The target was the flagellar protein FliL from Rhodobacterales.

Target sequence: MILAPAATIAHAHETSVLPDIAFVPLEPVTITLGEVAANIHLRFTAQLEVESARKDEVTLLVPRILDVLNGYLRAVEVSELGDPNALVRLRSQMLRRIQIVTGEGRVRDLLVTEFVLN

Starting nanobody, numbered sequentially along the chain: QVQLVESGGGLVQAGGSLRLSCAASGRTFVLLYVGWFRQAPGKEREFVAAISMLRPRTYYADSVKGRFTISRDNAKNTVYLQMNSLKPEDTAVYYCAAVNSLISDISDPDVYNYWGQGTQVTVSS

Here is the predicted structure of the unmutated complex.
């Protein structure tokens, strides 16, 4: 006899482990550094690590986040980039500024995927 | 893009000296660091020294401090490694490497984007 495995079995199969975190990609930021006609370009690519429940809120704030990051990165002195601690320091400072814009508890980390001179 | 060409390797007796050169060409103005690594047969590539292209800073592995000196000549786009008081354990292929990105660890070969083909240094006892 055919007995349809009704909604009860379907509901039992719907349960899964949901990820605690989500990622919000940031569009690449390109900044011209220095005053020299040779034009050194800094390219920054990153993702925001957020709590899954906050993803939509943080996504709405991306334009404000990019504005803050552009302002910060434009002020970086070129010589500062020649320090092996620069990546750690710049990432920490950018994350703090992002968290001020988004409020505490929304953005957990800034995952820098590319930070290059061109 | 950047090309690196090493020169100056060879055979030398223990206690002797050699100077390695790394000539850089191409878009060298984007480089943040130039360094030297070495690899003996059967061993992993080992950090030797690096120099910042934007600051007057140099970095050395503990095993070479006081014996090796890294320097640069920006007019020639060349980085040098002066190796003094050479020991048989300095025998290896020496590689020049460079990077144009911000890095977390200057001694990690995986963060360097550009590599030369290497020059052999052999120190006989």
């Amino acid at each position: 006899m055919i007995l349809a495995p009704a909604a009860t079995i379907a509901h039992a199969h719907e349960t899964s482990v949901l990820p605690d975190i989500a990622f919000v990609p940031l569009e690449p930021v390109t900044i011209t550094l220095g005053e020299v006609a040779a034009n050194i370009h800094l390219r920054f690519t990153a993702q925001l690590e957020v709590e899954s429940a906050r993803k939509d809120e943080v996504t709405l704030l991306v334009p404000r986040i990019l504005d803050v990051l552009n302002g910060y990165l434009r002020a970086v002195e070129v010589s500062e980039l020649g320090d092996p601690n620069a990546l750690v320091r710049l990432r920490s400072q950018m994350l703090r500024r992002i968290q001020i814009v988004t409020g505490e508890g929304r953005v957990r980390d800034l995952l820098v995927t590319e930070f290059v001179l061109n | 893009q950047v090309q690196l060409v090493e020169s100056g390797g060879g055979l030398v007796q223990a206690g002797g000296s050699l100077r390695l050169s790394c000539a850089a060409s191409g878009r060298t103005f984007v480089l943040l660091y130039v360094g030297w690594f070495r690899q003996a047969p059967g061993k992993e590539r080992e950090f030797v020294a690096a120099i910042s292209m934007l600051r007057p800073r140099t970095y050395y592995a503990d095993s070479v401090k006081g014996r090796f000196t890294i320097s640069r000549d920006n007019a020639k786009n060349t980085v040098y490694l002066q190796m003094n008081s050479l020991k048989p354990e300095d025998t290896a292929v020496y590689y020049c490497a460079a990077v144009n990105s911000l890095i977390s660890d200057i001694s990690d070969p995986d963060v360097y984007n550009y590599w030369g083909q290497g020059t052999q240094v052999t120190v006989s006892s």

Every structure and binding effect described here was predicted by computation, and none was measured.

## Candidate 1: Ser101Arg

The binder carrying Ser101Arg in CDR3 was predicted to match the running best, at this point the starting design. Serine had rested against the target's Val116, and arginine did the same, with no new partner for its charge. The edit was not kept.

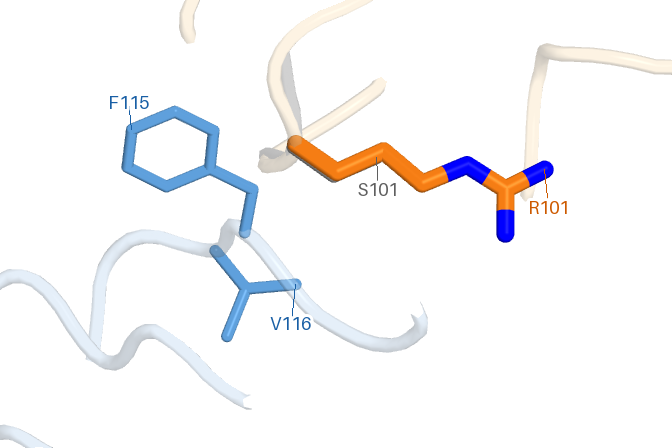
Ser101Arg beside the target's Phe115 and Val116, with the old side chain in gray, the new one in orange and target residues in blue. Throughout, dashed lines are the polar contacts of just the one model drawn; the description keeps to bonds found in a majority of the models.

## Candidate 2: Tyr33Phe/Arg55Gly/Asp110Asn

When Tyr33Phe/Arg55Gly/Asp110Asn was applied, predicted binding weakened. In CDR1, phenylalanine still lay against the target's Gly82 and Pro84, but lacked tyrosine's hydrogen bonds to the backbone of Gly82 and Asp83. In CDR2, glycine gave up all of Arg55's contacts, including a salt bridge to the target's Asp83 and a hydrogen bond to its Ser79 backbone. Position 110 made no steady contact either way. The lost polar interactions may explain the decline, though no single edit could be blamed.

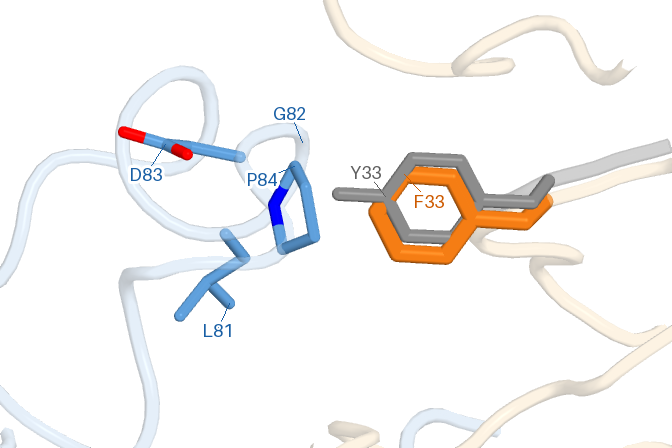
Tyr33Phe beside the target's Leu81, Gly82, Asp83 and Pro84.

## Candidate 3: Phe29Ser/Val30Ile/Leu102Val

Phe29Ser/Val30Ile/Leu102Val favored binding in the prediction and became the running best. In CDR1, Ser29 just grazed the target's Ile40, while Ile30 kept valine's packing on Leu117 and Asn118. In CDR3, Val102 preserved both the contacts with the target's Leu81, Ala86, Leu87 and Phe115 and the backbone hydrogen bond to Phe115.

The clearer changes came nearby. The binder's Arg27 and Ile103 gained hydrogen bonds to the target backbone at Asn118 and Leu87, respectively, while its Ser101 eased off Val116. Together, the edits may have let both loops settle more closely.

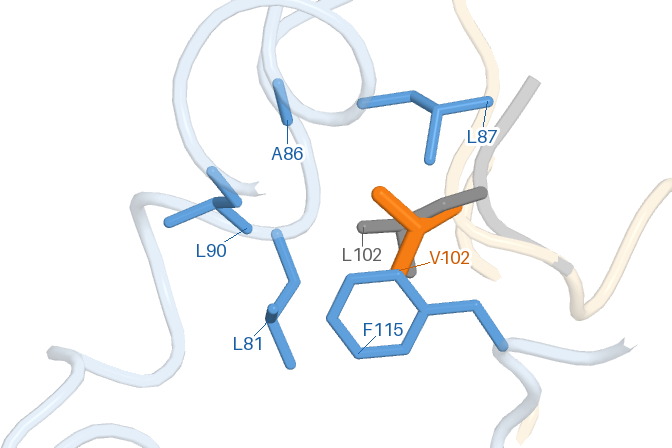
Leu102Val among the target's Leu81, Ala86, Leu87, Leu90 and Phe115.

## Candidate 4: Arg27Lys/Asn100His/Ser104Arg

Versus the running best, the Arg27Lys/Asn100His/Ser104Arg variant was predicted to be a much weaker binder. Arginine's branched tip had bonded to the target backbone at both Asn39 and Asn118, whereas lysine reached only Asn39. His100 retained the hydrogen bonds to the target's Leu117 and added packing on Val116, and position 104 stayed against Leu87. The lost bond may have mattered, but these contacts hardly explained so large a drop.

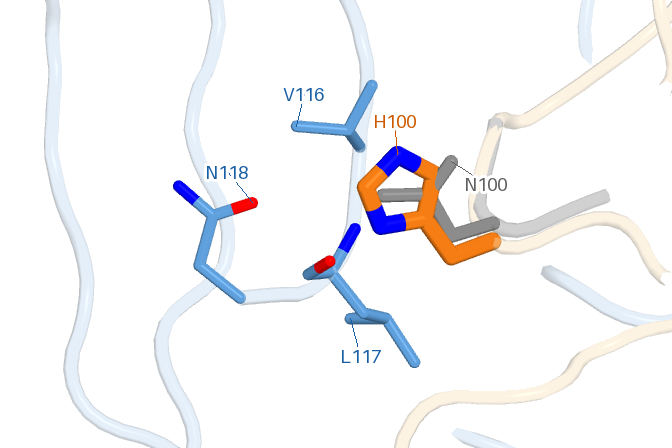
Asn100His beside the target's Val116, Leu117 and Asn118.

## Candidate 5: Ser101Arg

Carrying Ser101Arg, the updated binder was predicted to perform about as well as the running best. Serine now only brushed the target's Phe115 and Val116, and arginine restored packing on Val116. That contact apparently added little, so serine stayed.

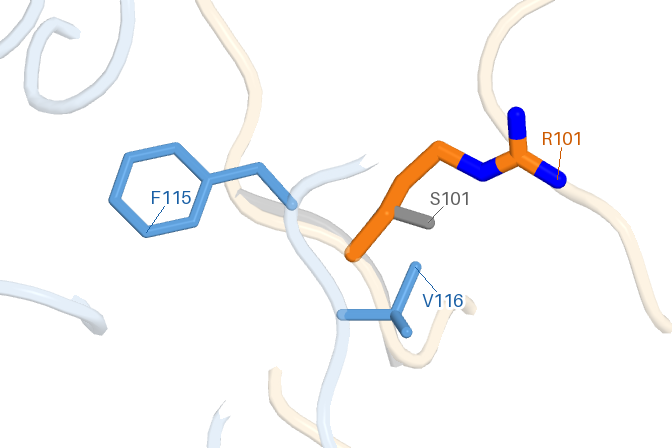
Ser101Arg beside the target's Phe115 and Val116.

## Candidate 6: Val102Pro

With Val102Pro, the binder's hold on the target was expected to weaken. Proline still touched the target's Phe115 but lost Leu81, Ala86 and Leu87. The backbone hydrogen bond to Phe115 disappeared, as did the one between the binder's Ile103 and the target's Leu87. Proline has no backbone NH to donate and restricts a loop's shape, so it probably disrupted both the backbone pairing and the hydrophobic fit.

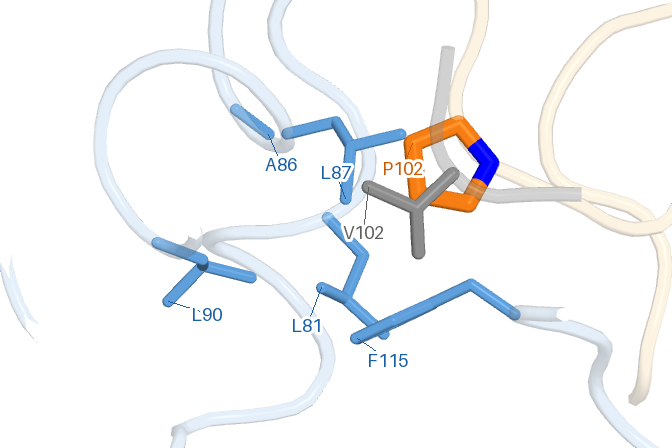
Val102Pro among the target's Leu81, Ala86, Leu87, Leu90 and Phe115.

## Candidate 7: Arg27Tyr/Arg55Tyr/Tyr59Arg

Arg27Tyr/Arg55Tyr/Tyr59Arg strongly disfavored predicted binding. The model could not place this variant reliably, so its new contacts were unknown. Previously, Arg27 had bonded to the target backbone at Asn39 and Asn118, Arg55 had paired with Asp83, and Tyr59 had covered Pro84. Changing the chemistry at all three sites may have removed too much support.

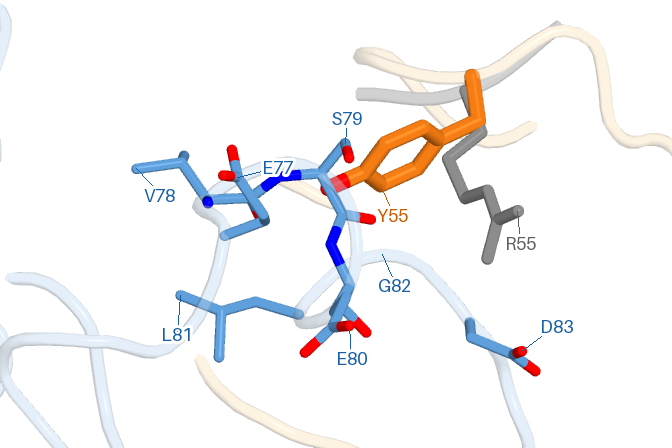
Arg55Tyr, with the variant laid onto the earlier design's pose, beside target residues Glu77 through Asp83.

## Candidate 8: Leu54Thr

The Leu54Thr variant was predicted to bind more strongly than the running best, and replaced it. Leucine in CDR2 had simply packed on the target's Val78. Threonine kept that contact, added Ser79, and hydrogen-bonded to the backbone of Ser79 and Gly82. Its methyl group and hydroxyl seemed well suited to a short helix offering both a hydrophobic side chain and accessible backbone.

The binder's Leu32 and Tyr33 also gained packing on the target's Gly82 and Asp83, respectively. The improvement came despite Val102 leaving the target's Ala86 and Ile103 losing its bond to Leu87.

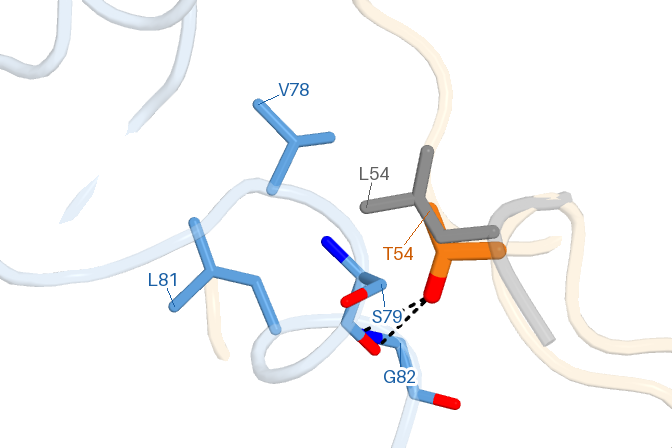
Leu54Thr beside the target's Val78, Ser79, Leu81 and Gly82.

## Candidate 9: Thr54Ile

The binder carrying Thr54Ile underperformed the running best in the prediction. Isoleucine packed more widely, on the target's Val78, Ser79, Leu81 and Gly82, but made neither of threonine's hydrogen bonds. The binder's Ser52 also lost its bond to Gly82, although CDR3 recovered its contacts with Ala86 and Leu87. Since both side chains branch near the backbone, the comparison pointed to threonine's hydroxyl as the useful feature.

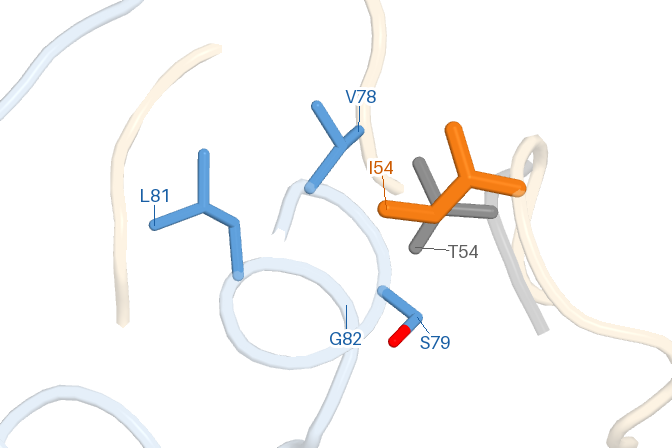
Thr54Ile beside the target's Val78, Ser79, Leu81 and Gly82.

## Candidate 10: Tyr33His/Thr54Ser/Val102Tyr

When Tyr33His/Thr54Ser/Val102Tyr was applied, predicted binding fell sharply, and no trustworthy pose emerged. Histidine offered a smaller ring where Tyr33 had covered the target's Gly82 through Pro84, and serine kept Thr54's hydroxyl but lacked its methyl. Tyrosine may have been too bulky for Val102's place among the target's Leu81, Leu87 and Phe115. These possibilities could not be separated.

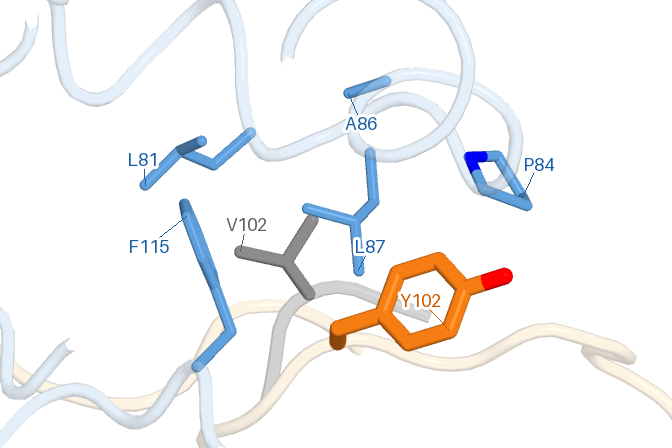
Val102Tyr among the target's Leu81, Pro84, Ala86, Leu87 and Phe115.

## Candidate 11: Ser29Val/Arg55Lys/Ile103Leu

Ser29Val/Arg55Lys/Ile103Leu worked heavily against modelled binding and left the pose uncertain. The side chains of Ser29 and Ile103 had only skimmed the target, whereas Arg55 had bonded to its Ser79 backbone and formed a salt bridge with Asp83. Lysine kept the charge but perhaps could not serve both partners. Still, the contacts gave no firm explanation for such a loss from modest edits.

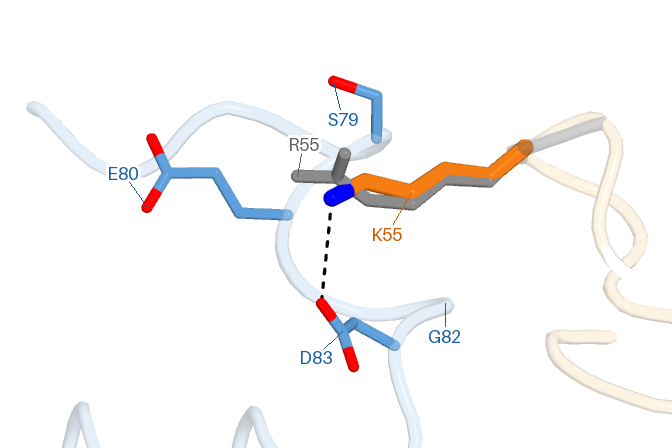
Arg55Lys beside the target's Ser79, Glu80, Gly82 and Asp83.

## Candidate 12: Ile30Gly/Leu32Ile/Tyr59Pro

Against the running best, Ile30Gly/Leu32Ile/Tyr59Pro was predicted to be far weaker, again without a dependable placement. Ile30 had packed on the target's Leu117 and Asn118, Leu32 on Leu81, Gly82 and Leu117, and Tyr59 on Pro84. Glycine removed a side chain, isoleucine moved a branch, and proline replaced an aromatic ring while constraining the backbone. Any of these could have spoiled the fit.

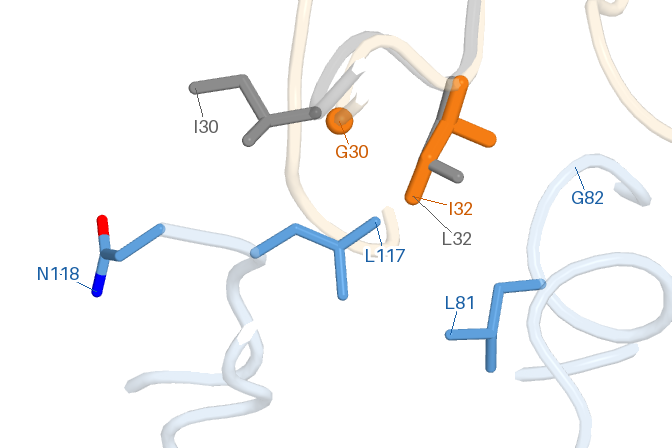
Leu32Ile and Ile30Gly, with the variant laid onto the earlier design's pose, beside the target's Leu81, Gly82, Leu117 and Asn118.

## Candidate 13: Ser29Tyr/Ile30Met/Tyr59Arg

The binder with Ser29Tyr/Ile30Met/Tyr59Arg was computed to fall short of the running best. Tyr29 packed on the target's Ile40, and Met30 maintained contact with Leu117 and Asn118. However, Arg59 no longer held the target's Pro84, and the binder's Tyr33 slipped off Asp83 and Pro84 while Thr54 left Val78. The binder's Arg57 moved onto Pro84, but perhaps was a poor substitute for aromatic rings stacked against proline.

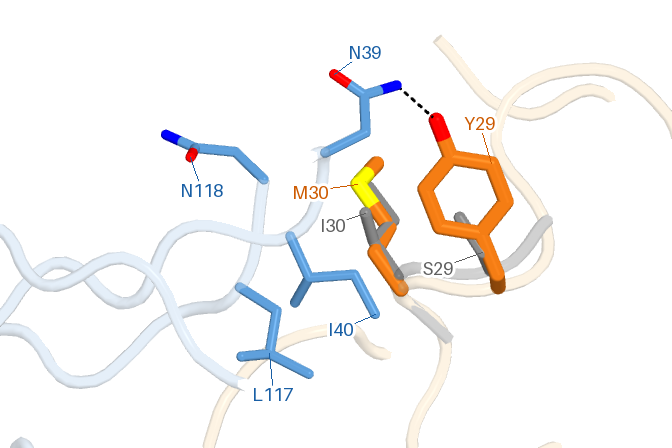
Ile30Met and Ser29Tyr beside the target's Asn39, Ile40, Leu117 and Asn118.

## Candidate 14: Arg27Ser/Ile30Leu/Thr54Arg

With Arg27Ser/Ile30Leu/Thr54Arg, binding was expected to weaken greatly. Leu30 preserved the packing on the target's Leu117 and Asn118, but the short Ser27 lost arginine's bonds to Asn39 and Asn118. Arg54 touched the target's Val78 without bonding to Ser79 or Gly82, and the binder's Ser52 let go of Gly82 too. Losing hydrogen bonds from two loops probably outweighed the contacts regained in CDR3.

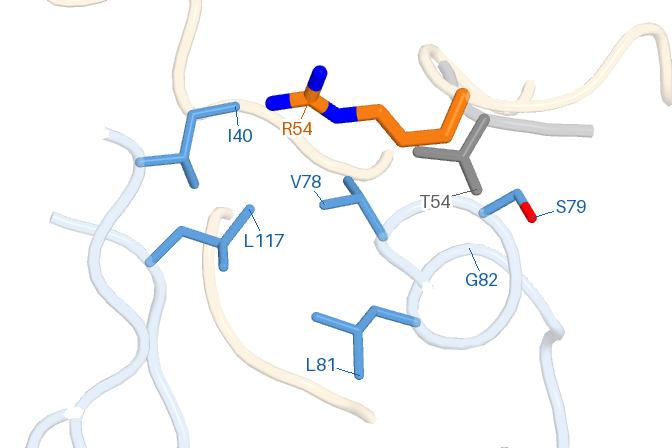
Thr54Arg with the target's Val78, Ser79, Leu81 and Gly82.

## Candidate 15: Leu32Met/Tyr33Trp/Ser52Ala

Leu32Met/Tyr33Trp/Ser52Ala disfavored binding in the model. Met32 kept the target's Leu81 and Leu117 but lost Gly82. Trp33 covered Gly82 through Pro84 without tyrosine's bond to Asp83, and Ala52 had no hydroxyl to bond to Gly82. Although unchanged, the binder's Thr54 also lost its bonds to Ser79 and Gly82, suggesting that these neighbors depended on one another for their fit.

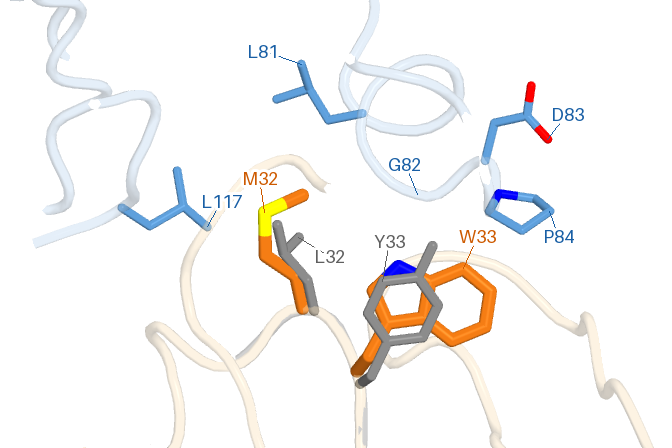
Tyr33Trp and Leu32Met beside the target's Leu81, Gly82, Asp83, Pro84 and Leu117.

## Candidate 16: Tyr33Phe/Arg57Gly/Pro109Leu

The Tyr33Phe/Arg57Gly/Pro109Leu variant was predicted to be the stronger binder and became the running best. Phe33 kept the packing on the target's Gly82, Asp83 and Pro84 while giving up the hydrogen bond to Asp83. Positions 57 and 109 had no steady target contact before or after, so any effect was probably indirect. The binder's Ser29, Arg55 and Val102 gained packing on the target's Ile40, Gly82 and Ala86, respectively, while Thr54 lost some on Ser79.

No edit could be credited alone. Tyr33Phe had also appeared in candidate 2, so that earlier decline may have owed more to losing Arg55.

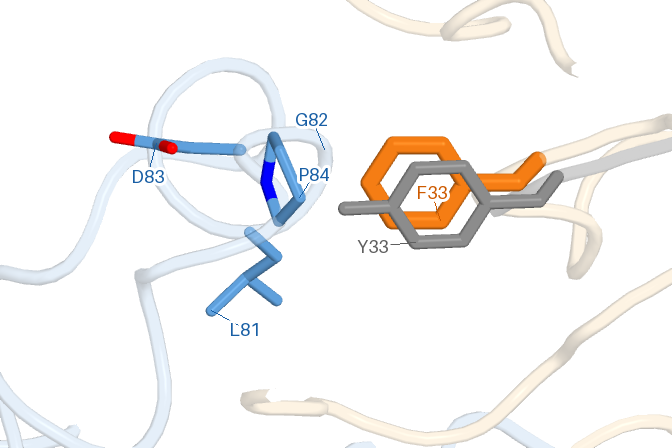
Tyr33Phe beside the target's Leu81, Gly82, Asp83 and Pro84.

## The overall best and what FliL favors

Candidate 16 was the overall best, carrying Phe29Ser/Val30Ile/Tyr33Phe/Leu54Thr/Arg57Gly/Leu102Val/Pro109Leu. It was predicted to bind far better than the start, with a confidently modelled interface.

Final sequence: QVQLVESGGGLVQAGGSLRLSCAASGRTSILLFVGWFRQAPGKEREFVAAISMTRPGTYYADSVKGRFTISRDNAKNTVYLQMNSLKPEDTAVYYCAAVNSVISDISDLDVYNYWGQGTQVTVSS

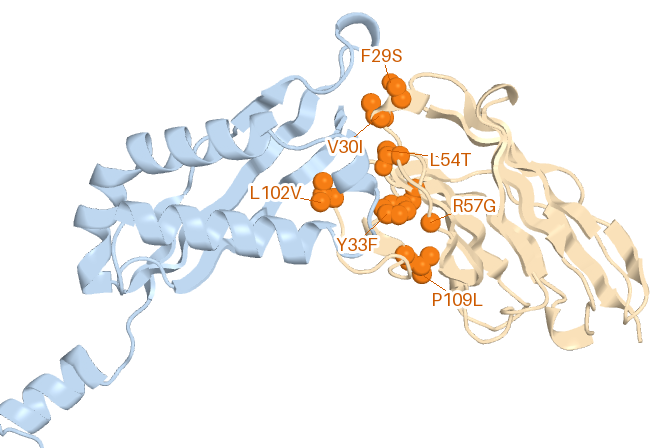
The whole final complex, with the target in pale blue, the binder in pale orange and side chains that differ from the start as orange spheres.

The predictions favored a binder that combined hydrophobic packing with hydrogen bonds to FliL's backbone. The clearest evidence came from single edits. Binder position 54 did better with threonine, bonding to the target's Ser79 and Gly82, than with leucine or isoleucine. Position 102 suited an aliphatic residue such as valine, able to fill the patch at the target's Leu81, Ala86, Leu87 and Phe115 while pairing backbones with Phe115. Position 101 accepted serine or arginine equally.

The other preferences were more tentative, resting on grouped edits. Along the target's terminal strand, the models favored a binder with Arg27 reaching Asn39 and Asn118, aliphatic side chains at 30 and 32 against Leu117, and Asn100 bonding to that residue's backbone. Around the target's Gly82 through Pro84, they favored phenylalanine or tyrosine at binder position 33, tyrosine at 59, a hydroxyl at 52 and arginine at 55. That arginine ended up packed on the target's Gly82 and Asp83, though close to the like charge of its Arg89.

Above all, the predictions argued against proline at binder position 102, against trading Thr54's hydrogen bonds for more hydrophobic bulk, and against edit combinations that removed Arg27, Arg55 or Tyr59.